Review of a minibinder against human VSIG4

Target, the Ig-like domain of human V-set and immunoglobulin domain-containing protein 4 (VSIG4): PTVTTGSGYGFTVPQGMRISLQCQARGSPPISYIWYKQQTNNQEPIKVATLSTLLFKPAVIADSGSYFCTAKGQVGSEQHSDIV

Starting design, a 79-residue minibinder: HHHHNLARLRFRYRRGMLMFEFTLTPRPGGIEVTMRAAVEPPEELRGDRRVERRLVRDMEREERNFFRRFVRAQRALNQ

Here is the predicted structure of the unmutated complex.
């Protein structure tokens, strides 16, 4: 289960232009990225890319939908700090 | 001191548990890209409304910051 923000933020990219989605990750390199596209009807997401950037040149109607990225860095940047 | 302090929540959040969901929607004049943040909270913190509200506020701040960078990069891409 995940927690998401409410409405989020949006920006319209004019027709015919490129769209670049960036995956944010924290951790020590090397960082592994996997982009997924959500499917309708509760089907498992489909892996669509393995780079930190998912690029559409340009995006078309068939690209409509929701995308997310998972990122994994080298474990070892975990630090414990006390906040009182 | 309890194990649910905010520093630990932010630390796990920043170890790559944060995801951004992007939605591409056809609109008049182009394609709208919307983004929203998502995270999987630690199991021991689920159901605590105060913790979840604080997490959402932190996520909204990160989302807003990333969105500003996204718009800037998006415009540069198409120059």
């Amino acid at each position: 289960p995940t927690v998401t923000t409410g409405s989020g933020y949006g920006f319209t990219v004019p027709q015919g232009m490129r769209i670049s989605l960036q995956c944010q990750a924290r951790g020590s390199p090397p960082i592994s990225y996997i982009w997924y596209k959500q499917q309708t009807n509760n089907q498992e997401p489909i892996k669509v890319a393995t780079l930190s950037t998912l690029l559409f040149k340009p995006a078309v109607i068939a690209d409509s939908g929701s995308y997310f990225c998972t990122a994994k860095g080298q474990v070892g940047s975990e630090q414990h700090s006390d906040i009182v | 001191h309890h194990h649910h302090n905010l520093a630990r929540l932010r630390f796990r959040y920043r170890r790559g548990m944060l995801m951004f969901e992007f939605t591409l929607t056809p609109r008049p004049g182009g394609i709208e890209v919307t983004m929203r943040a998502a995270v999987e909270p630690p199991e021991e913190l689920r159901g605590d409304r105060r913790v979840e509200r604080r997490l959402v506020r932190d996520m909204e701040r990160e989302e807003r910051n990333f969105f500003r960078r996204f718009v800037r990069a998006q415009r540069a891409l198409n120059q």

The site lay between two target strands. The binder's first strand paired with target Gly65 and Tyr67, and its second ran along target Val3 to Val13. Its helix covered target Thr5, Tyr9 and Phe11 and ended against Met17 to Ser20.

All structures and binding changes were computed predictions, and none was checked by measurement. Each variant was made from the best design so far, called the template, and compared with it. Substitutions always refer to binder residues.

1. Glu21→Val, Ala38→Phe and Val39→Ile changed both strands. Glu21 had grazed target Gln38, Ala38 had grazed target Thr4, and Val39 had paired backbones with target Val3. With these substitutions, predicted binding got worse. Phe38 rested on target Thr2 and Thr4, and Ile39 on Val3, but binder Phe66 left target Gln22 and Gln24. Losses along the helix may have outweighed the added strand packing.

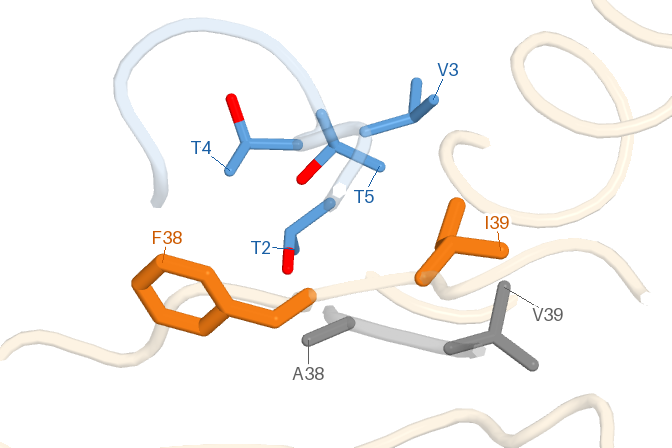
Val39→Ile and Ala38→Phe by target Thr2 to Thr5, with the old binder laid onto the new pose (old side chains gray, new orange, target blue). Dashes in these pictures mark polar contacts in a single prediction; the text follows the consensus of the predictions, so the two can differ.

2. Glu21→Val returned with Glu32→Arg, at a second-strand position that had brushed target Gly10 to Thr12. The pair was predicted to be a wash. Arg32 leaned on target Gly10, while binder Thr34 lost that contact and Met35 lost its backbone bond to target Tyr9, possibly an even trade.

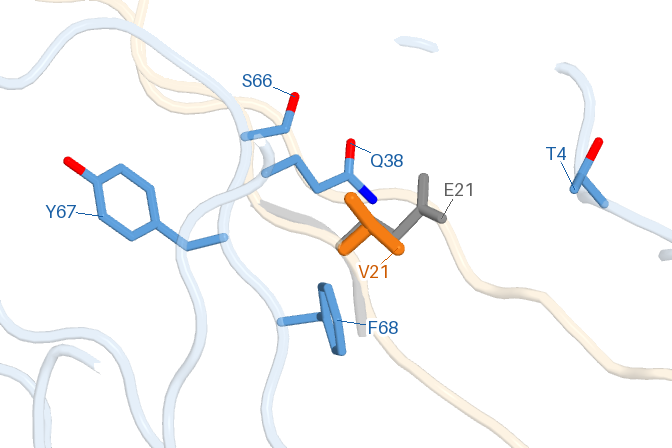
Glu21→Val near target Gln38, Ser66, Tyr67 and Phe68.

3. Val33→Tyr, Ala38→Ser and Val39→Thr put hydroxyl groups on the second strand. Val33 had paired with target Phe11 and touched Ile19, and the other two had lain by target Val3. Relative to the template, computed binding deteriorated sharply. No reliable pose emerged. Tyrosine may have been too large for the space beside target Ile19, although it was not tested alone.

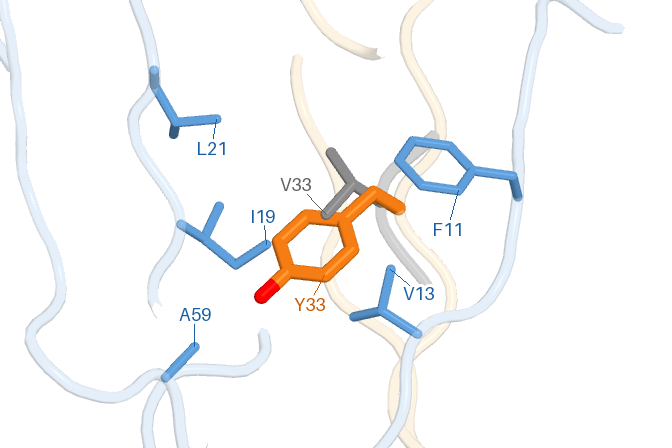
Val33→Tyr among target Phe11, Val13, Ile19 and Leu21.

4. Phe11→Met, Thr23→Asp and Leu77→Ala came together. Binder Phe11 had no stable partner, Thr23 had hydrogen-bonded to target Ser66, and Leu77, near the helix end, had covered target Arg18 to Ser20. When these were introduced, modelled binding was left essentially unchanged. Asp23 kept the hydrogen bond, while Ala77 kept only its backbone bond to target Arg18. New contacts from binder His4 and Arg8 to target Glu78 may have offset the lost packing.

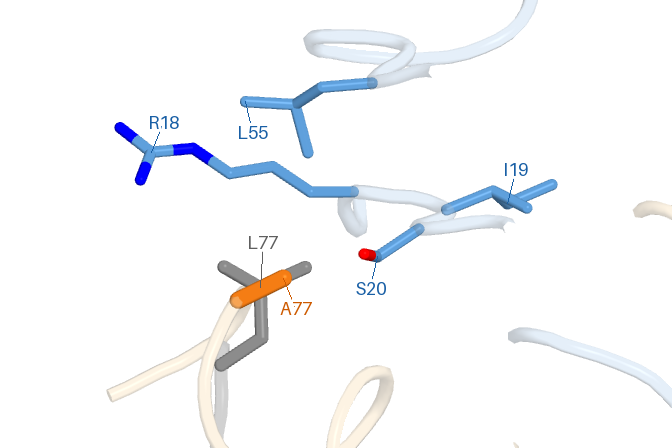
Leu77→Ala beside target Arg18, Ile19, Ser20 and Leu55.

5. Met19→Tyr, Leu24→Phe and Ile31→Val altered the strands. Met19 had skimmed target Phe68 to Thr70, Leu24 had sat against target Phe56 and Tyr67, and Ile31 against target Ile19 and Ala59. Here, predicted binding got far worse. The binder could not be placed with confidence, perhaps because a rigid ring did not fit where Leu24 had been.

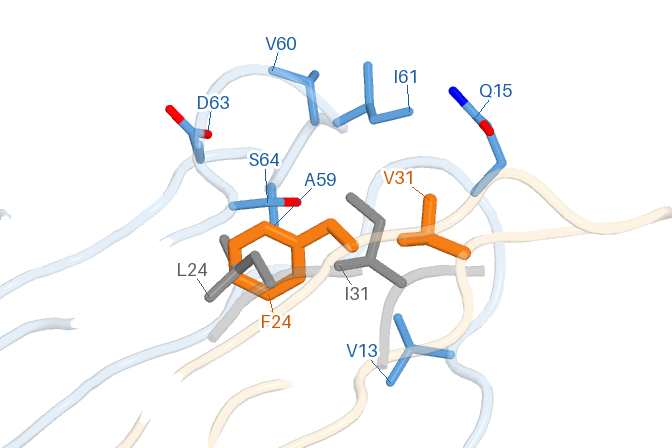
Leu24→Phe and Ile31→Val near target Val13, Ala59 and Ile61.

6. Ile31→Val and Val39→Ile, by target Ile19 and Val3 respectively, joined Arg64→Glu, at a helix position lying on target Tyr9. The predictions made this a likely wash. Val31 kept target Ile19 but gave up Ala59, and Ile39 added packing against target Val3. Glu64 still touched target Tyr9, suggesting that this contact did not need a positive charge.

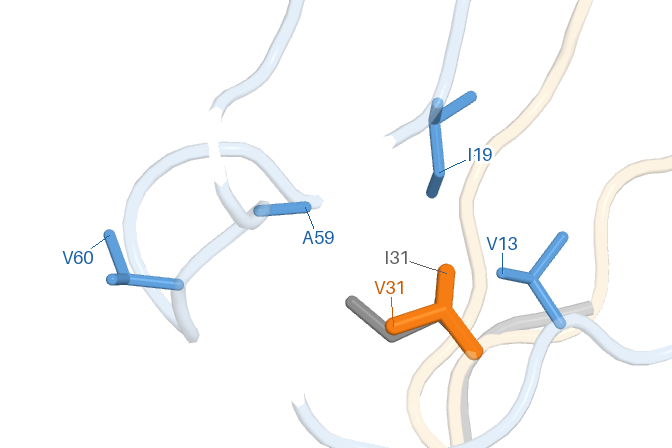
Ile31→Val among target Val13, Ile19, Ala59 and Val60.

7. Leu9→Met, Met19→Tyr, Ala38→Gly and Val39→Ile replaced residues with little contact beyond the pairing of Val39 with target Val3. Against the template, computed binding deteriorated. Tyr19 reached target Thr2, Phe68 and Thr70, but binder Gly29 lost its bond to target Gln15 and Phe66 lost its packing. Glycine favors strands poorly and may have loosened the second one.

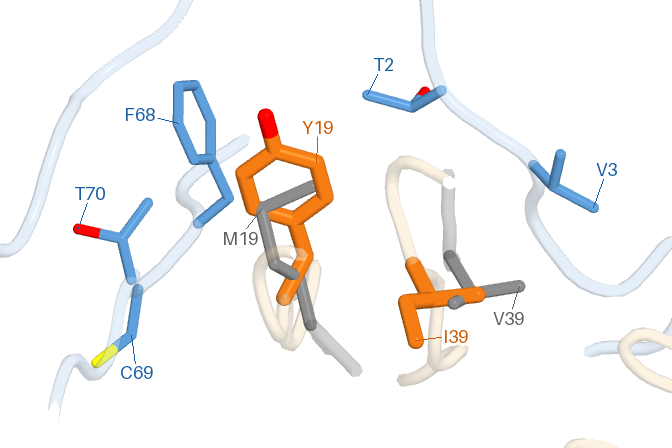
Met19→Tyr and Val39→Ile near target Thr2, Val3, Phe68 and Thr70.

8. Arg36→Leu and Arg75→Ala removed a strand arginine that had grazed target Thr4 and Gly8 and a helix arginine that had lain on target Phe11. With both introduced, modelled binding was weakened. Leu36 settled against target Thr4, while Ala75 made no lasting contact. Taking the long arginine chain off the target's aromatic ring may have contributed.

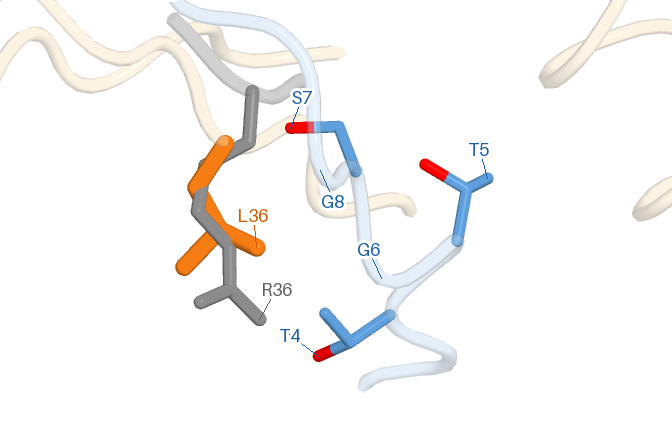
Arg36→Leu alongside target Thr4 to Gly8.

9. Met19→Ile, Leu24→Tyr, Ile31→Leu and Leu77→Glu were combined. Met19 had been peripheral, Leu24 had touched target Phe56 and Tyr67, and Ile31 and Leu77 had shared target Ile19. For this set, predicted binding got much worse. There was no dependable pose to inspect, but added bulk and polarity around hydrophobic target residues offered a plausible cause.

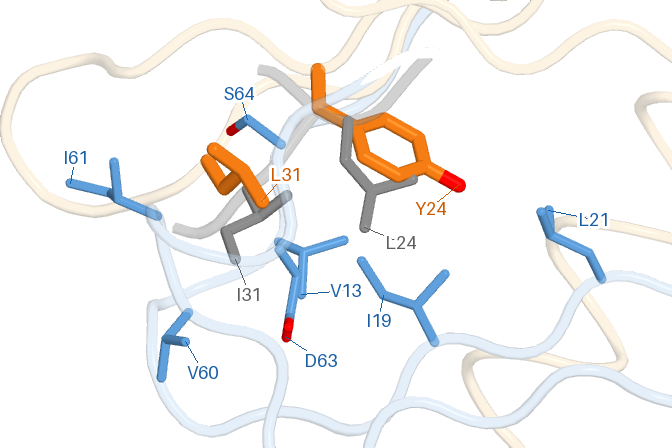
Ile31→Leu and Leu24→Tyr near target Val13, Ile19, Leu21 and Ile61.

10. Ile31→Val was paired with Phe66→Arg. Ile31 had touched target Ile19 and Ala59, and Phe66, on the helix, had lain across target Gln22 and Gln24. The pair was predicted to be a slight improvement and became the template. Val31 retained target Ile19, and Arg66 hydrogen-bonded to the backbone of target Gln22. Binder Glu21 also gained a bond to target Gln38, and Phe70 met target Phe11. Arginine probably suited this polar edge, though neither substitution was tested alone.

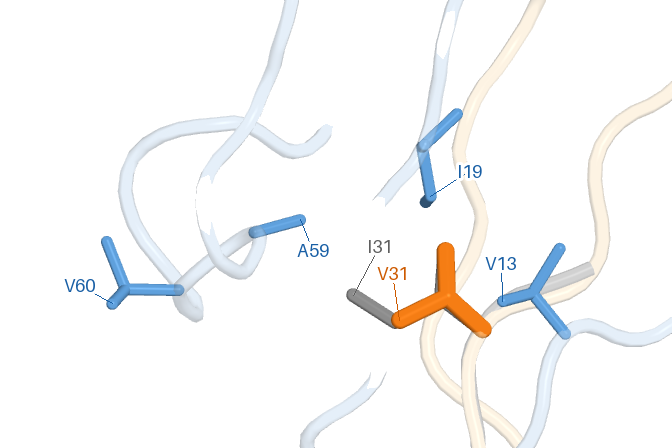
Ile31→Val beside target Val13, Ile19 and Ala59.

11. Leu9→Ile, Met17→Pro, Ala38→Phe and Gln74→Asn followed. Leu9 had touched target Ile83, while binder Met17 and Ala38 had made little or no contact. Gln74 had packed against target Phe11, Val13 and Ile19 and bonded to the backbone of Arg18 and Ser20. Relative to the template, computed binding improved, and all four were carried forward. Ile9 and Pro17 had no steady partners, Phe38 bridged target Thr4 and Phe68, and the shorter Asn74 held target Phe11 and Ser20. The new ring may have helped, but its presence in variant 1 suggested that any benefit depended on context.

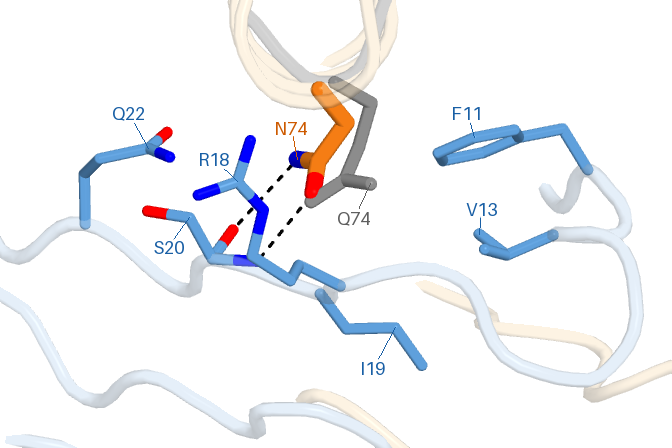
Gln74→Asn near target Phe11, Val13, Arg18 and Ser20.

12. Val31→Ile and Val39→Leu enlarged residues that had paired with target Val13 and Val3. When they entered the template, modelled binding was essentially unchanged. Both pairings survived, and Ile31 reached target Ala59 and Val60. Loss of the nearby bond from binder Gly29 to target Gln15 may have cancelled that gain.

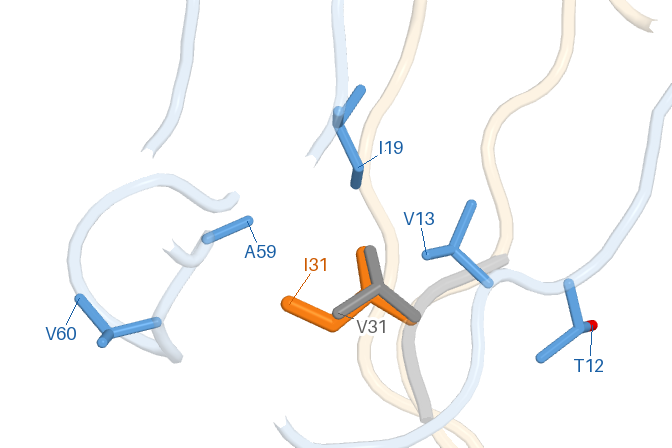
Val31→Ile among target Val13, Ile19, Ala59 and Val60.

13. Phe11→Met, Leu77→Ala and Asn78→Gln changed an unengaged loop residue and the helix end. Leu77 had covered target Arg18 to Ser20 and Leu55, and Asn78 had rested on target Met17 and Arg18. In this case, predicted binding got far worse. Ala77 and Gln78 still hydrogen-bonded to target Arg18, but of their packing only Gln78 against target Met17 remained. Since variant 4 had tolerated Ala77, the cost may have come from weakening both neighbors at once, or from the different template.

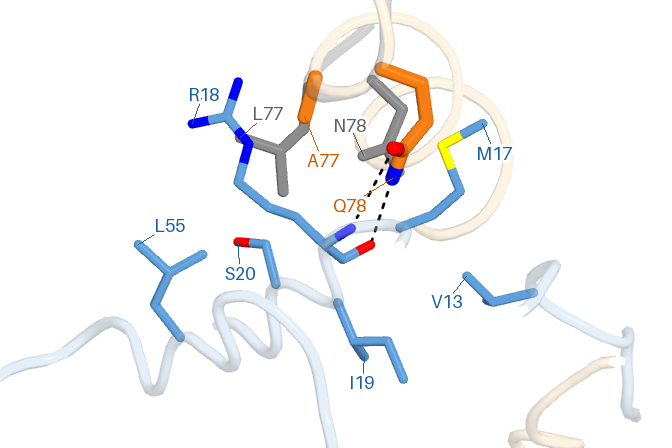
Leu77→Ala and Asn78→Gln by target Met17 to Ser20 and Leu55.

14. Phe11→Met, Leu24→Tyr, Gly29→Asn and Asn74→Gln were tried together. Binder Phe11 had been free, Leu24 had touched target Phe56 and Tyr67, Gly29 had bonded to target Gln15, and Asn74 had held target Phe11 and Ser20. The set was predicted to be a large setback. No trustworthy pose resulted, as in the earlier variants with a ring at binder position 24, which made Tyr24 the main suspect.

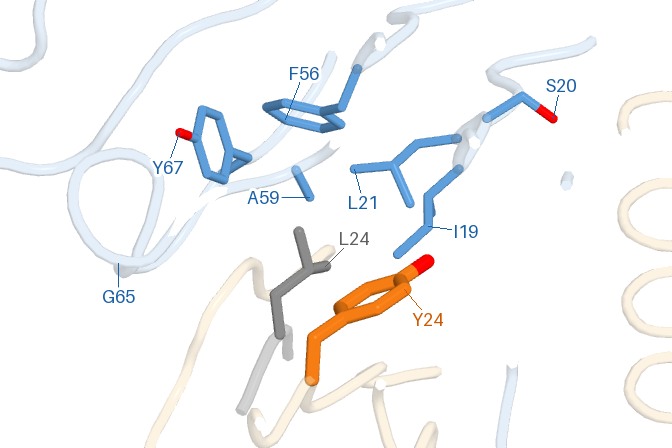
Leu24→Tyr among target Ile19, Leu21, Phe56 and Tyr67.

15. Phe11→Val, Val31→Leu, Arg36→His and Glu60→Thr spanned loop, strand and helix. Binder Phe11 had lacked a partner, Val31 had touched target Ile19, Arg36 target Thr4 and Gly8, and Glu60 target Thr5. Compared with the template, computed binding deteriorated greatly. Val11 engaged target His80 and Leu31 extended to target Ala59 through Ile61, but His36 lost target Thr4 and Thr60 scarcely reached Thr5. The bond from binder Gly29 to target Gln15 also went, so leucine may have displaced the adjoining loop.

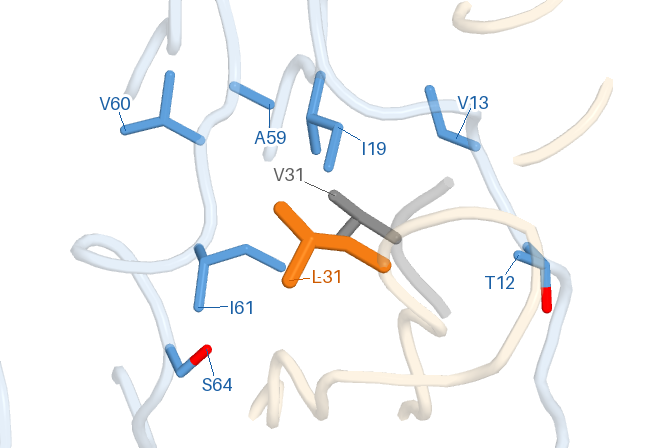
Val31→Leu near target Val13, Ile19 and Ala59 to Ile61.

16. Val31→Leu, beside target Ile19, came with Thr34→Arg, Glu63→Phe and Arg66→Phe. Thr34 had brushed target Tyr9 and Gly10, while Glu63 had hydrogen-bonded to target Thr5, and Arg66 to target Gln22 and Gln24. Once these were introduced, modelled binding was weakened. Arg34 bonded to the backbone of target Ser7, and Leu31 again spread out as Gly29 lost its bond. Both phenylalanines kept the old partners but could not hydrogen-bond to them, probably a poor exchange on a polar surface.

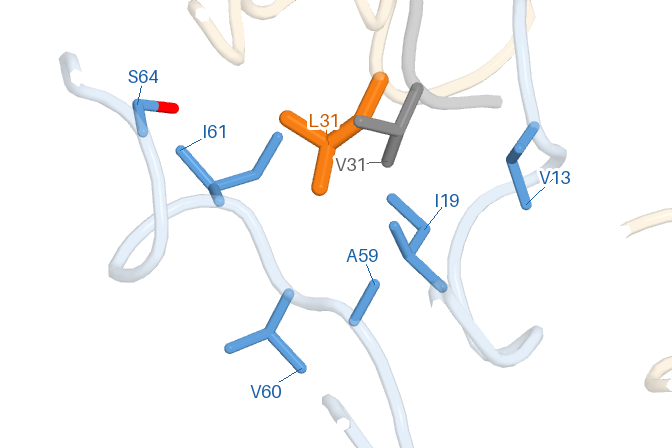
Val31→Leu beside target Ile19, Ala59, Val60 and Ile61.

17. Gly29→Asn and Leu77→Ala replaced the loop glycine bonded to target Gln15 and the leucine covering target Arg18 to Ser20 and Leu55. With this pair, predicted binding got worse. Asn29 lost the backbone bond, and Ala77 kept its own but lost the packing. The loop may have needed glycine's flexibility, though either loss could have been responsible.

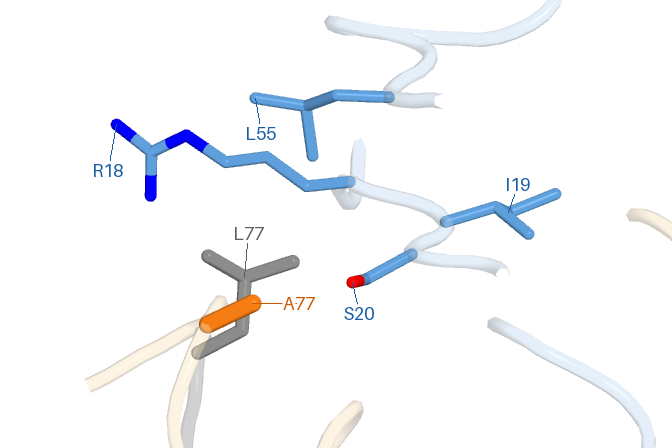
Leu77→Ala by target Arg18, Ile19, Ser20 and Leu55.

18. Leu24→Tyr and Val39→Ile changed one residue on each strand. Leu24 had paired with target Gly65 and touched Phe56 and Tyr67, and Val39 had paired with target Val3. The predictions marked this as a major setback. The complex had no reliable arrangement. Because variant 6 had tolerated Ile39, the likelier cause was tyrosine crowding the hydrophobic space that leucine had filled.

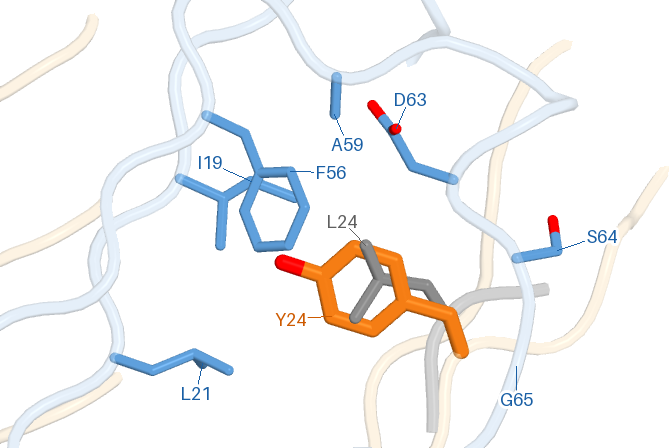
Leu24→Tyr near target Ile19, Leu21, Phe56 and Gly65.

19. Thr34→Ser, Pro41→Ile and Phe70→Leu were combined. Thr34 had grazed target Tyr9 and Gly10, Pro41 had rested on target Val3 just beyond the second strand, and Phe70 had touched target Phe11 and Leu21. Relative to the template, computed binding improved, and all three were kept. Ser34 and Leu70 retained their predecessors' partners, while Ile41 formed a backbone bond with target Thr2. The nearby pairing shifted by one residue, placing binder Ala37 opposite target Gly6 and Val39 opposite target Thr4. Replacing proline, which lacks a backbone NH, may have let the pairing extend, although no variant isolated that change.

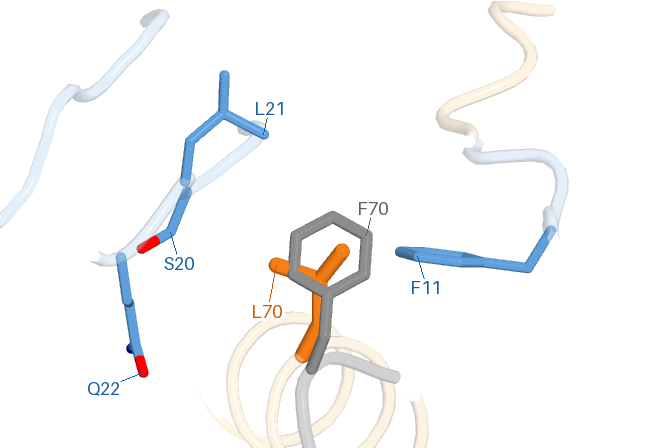
Phe70→Leu beside target Phe11, Ser20, Leu21 and Gln22.

Variant 19 was the best design overall, with a confidently modelled interface and far better predicted binding than the start. It carried Leu9→Ile, Met17→Pro, Ile31→Val, Thr34→Ser, Ala38→Phe, Pro41→Ile, Phe66→Arg, Phe70→Leu and Gln74→Asn.

Final sequence: HHHHNLARIRFRYRRGPLMFEFTLTPRPGGVEVSMRAFVEIPEELRGDRRVERRLVRDMEREERNRFRRLVRANRALNQ

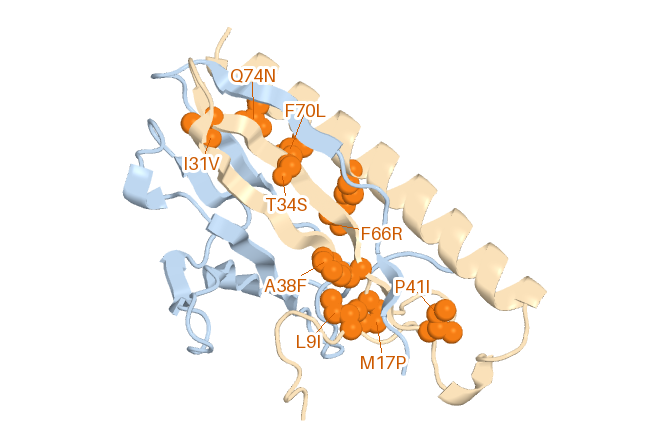
The whole final complex, with the target pale blue, the binder pale orange and side chains that differ from the start as orange spheres.

The predictions favored a binder that paired backbones with both target strands, through binder positions 22 and 24 on one side and the odd positions from 29 to 41 on the other. Between them, the favored side chains were hydrophobic: Phe22 against target Leu21 and Trp35, and the compact Leu24, Val31 and Val33 around target Ile19. The best design also had glycine at 29, a ring at 38 and a backbone free to pair at 41.

On the helix, the predictions favored hydrophobic cover for target Phe11 from Phe67, Leu70 and Val71, with hydrogen-bonding side chains at the edges: Glu63, Arg66 and Asn74. Leu77 and Asn78 held the helix end against target Met17 to Ser20.

The clearest thing to avoid was an aromatic residue at binder position 24, which always accompanied a large predicted loss. Tyrosine at 33, leucine at 31, and trimming the side chains at 75 or 77 also looked risky, although all of this evidence came from combined substitutions. Extra contacts from the binder's N-terminal region appeared in many neutral and poorer variants and were no guide to better predicted binding.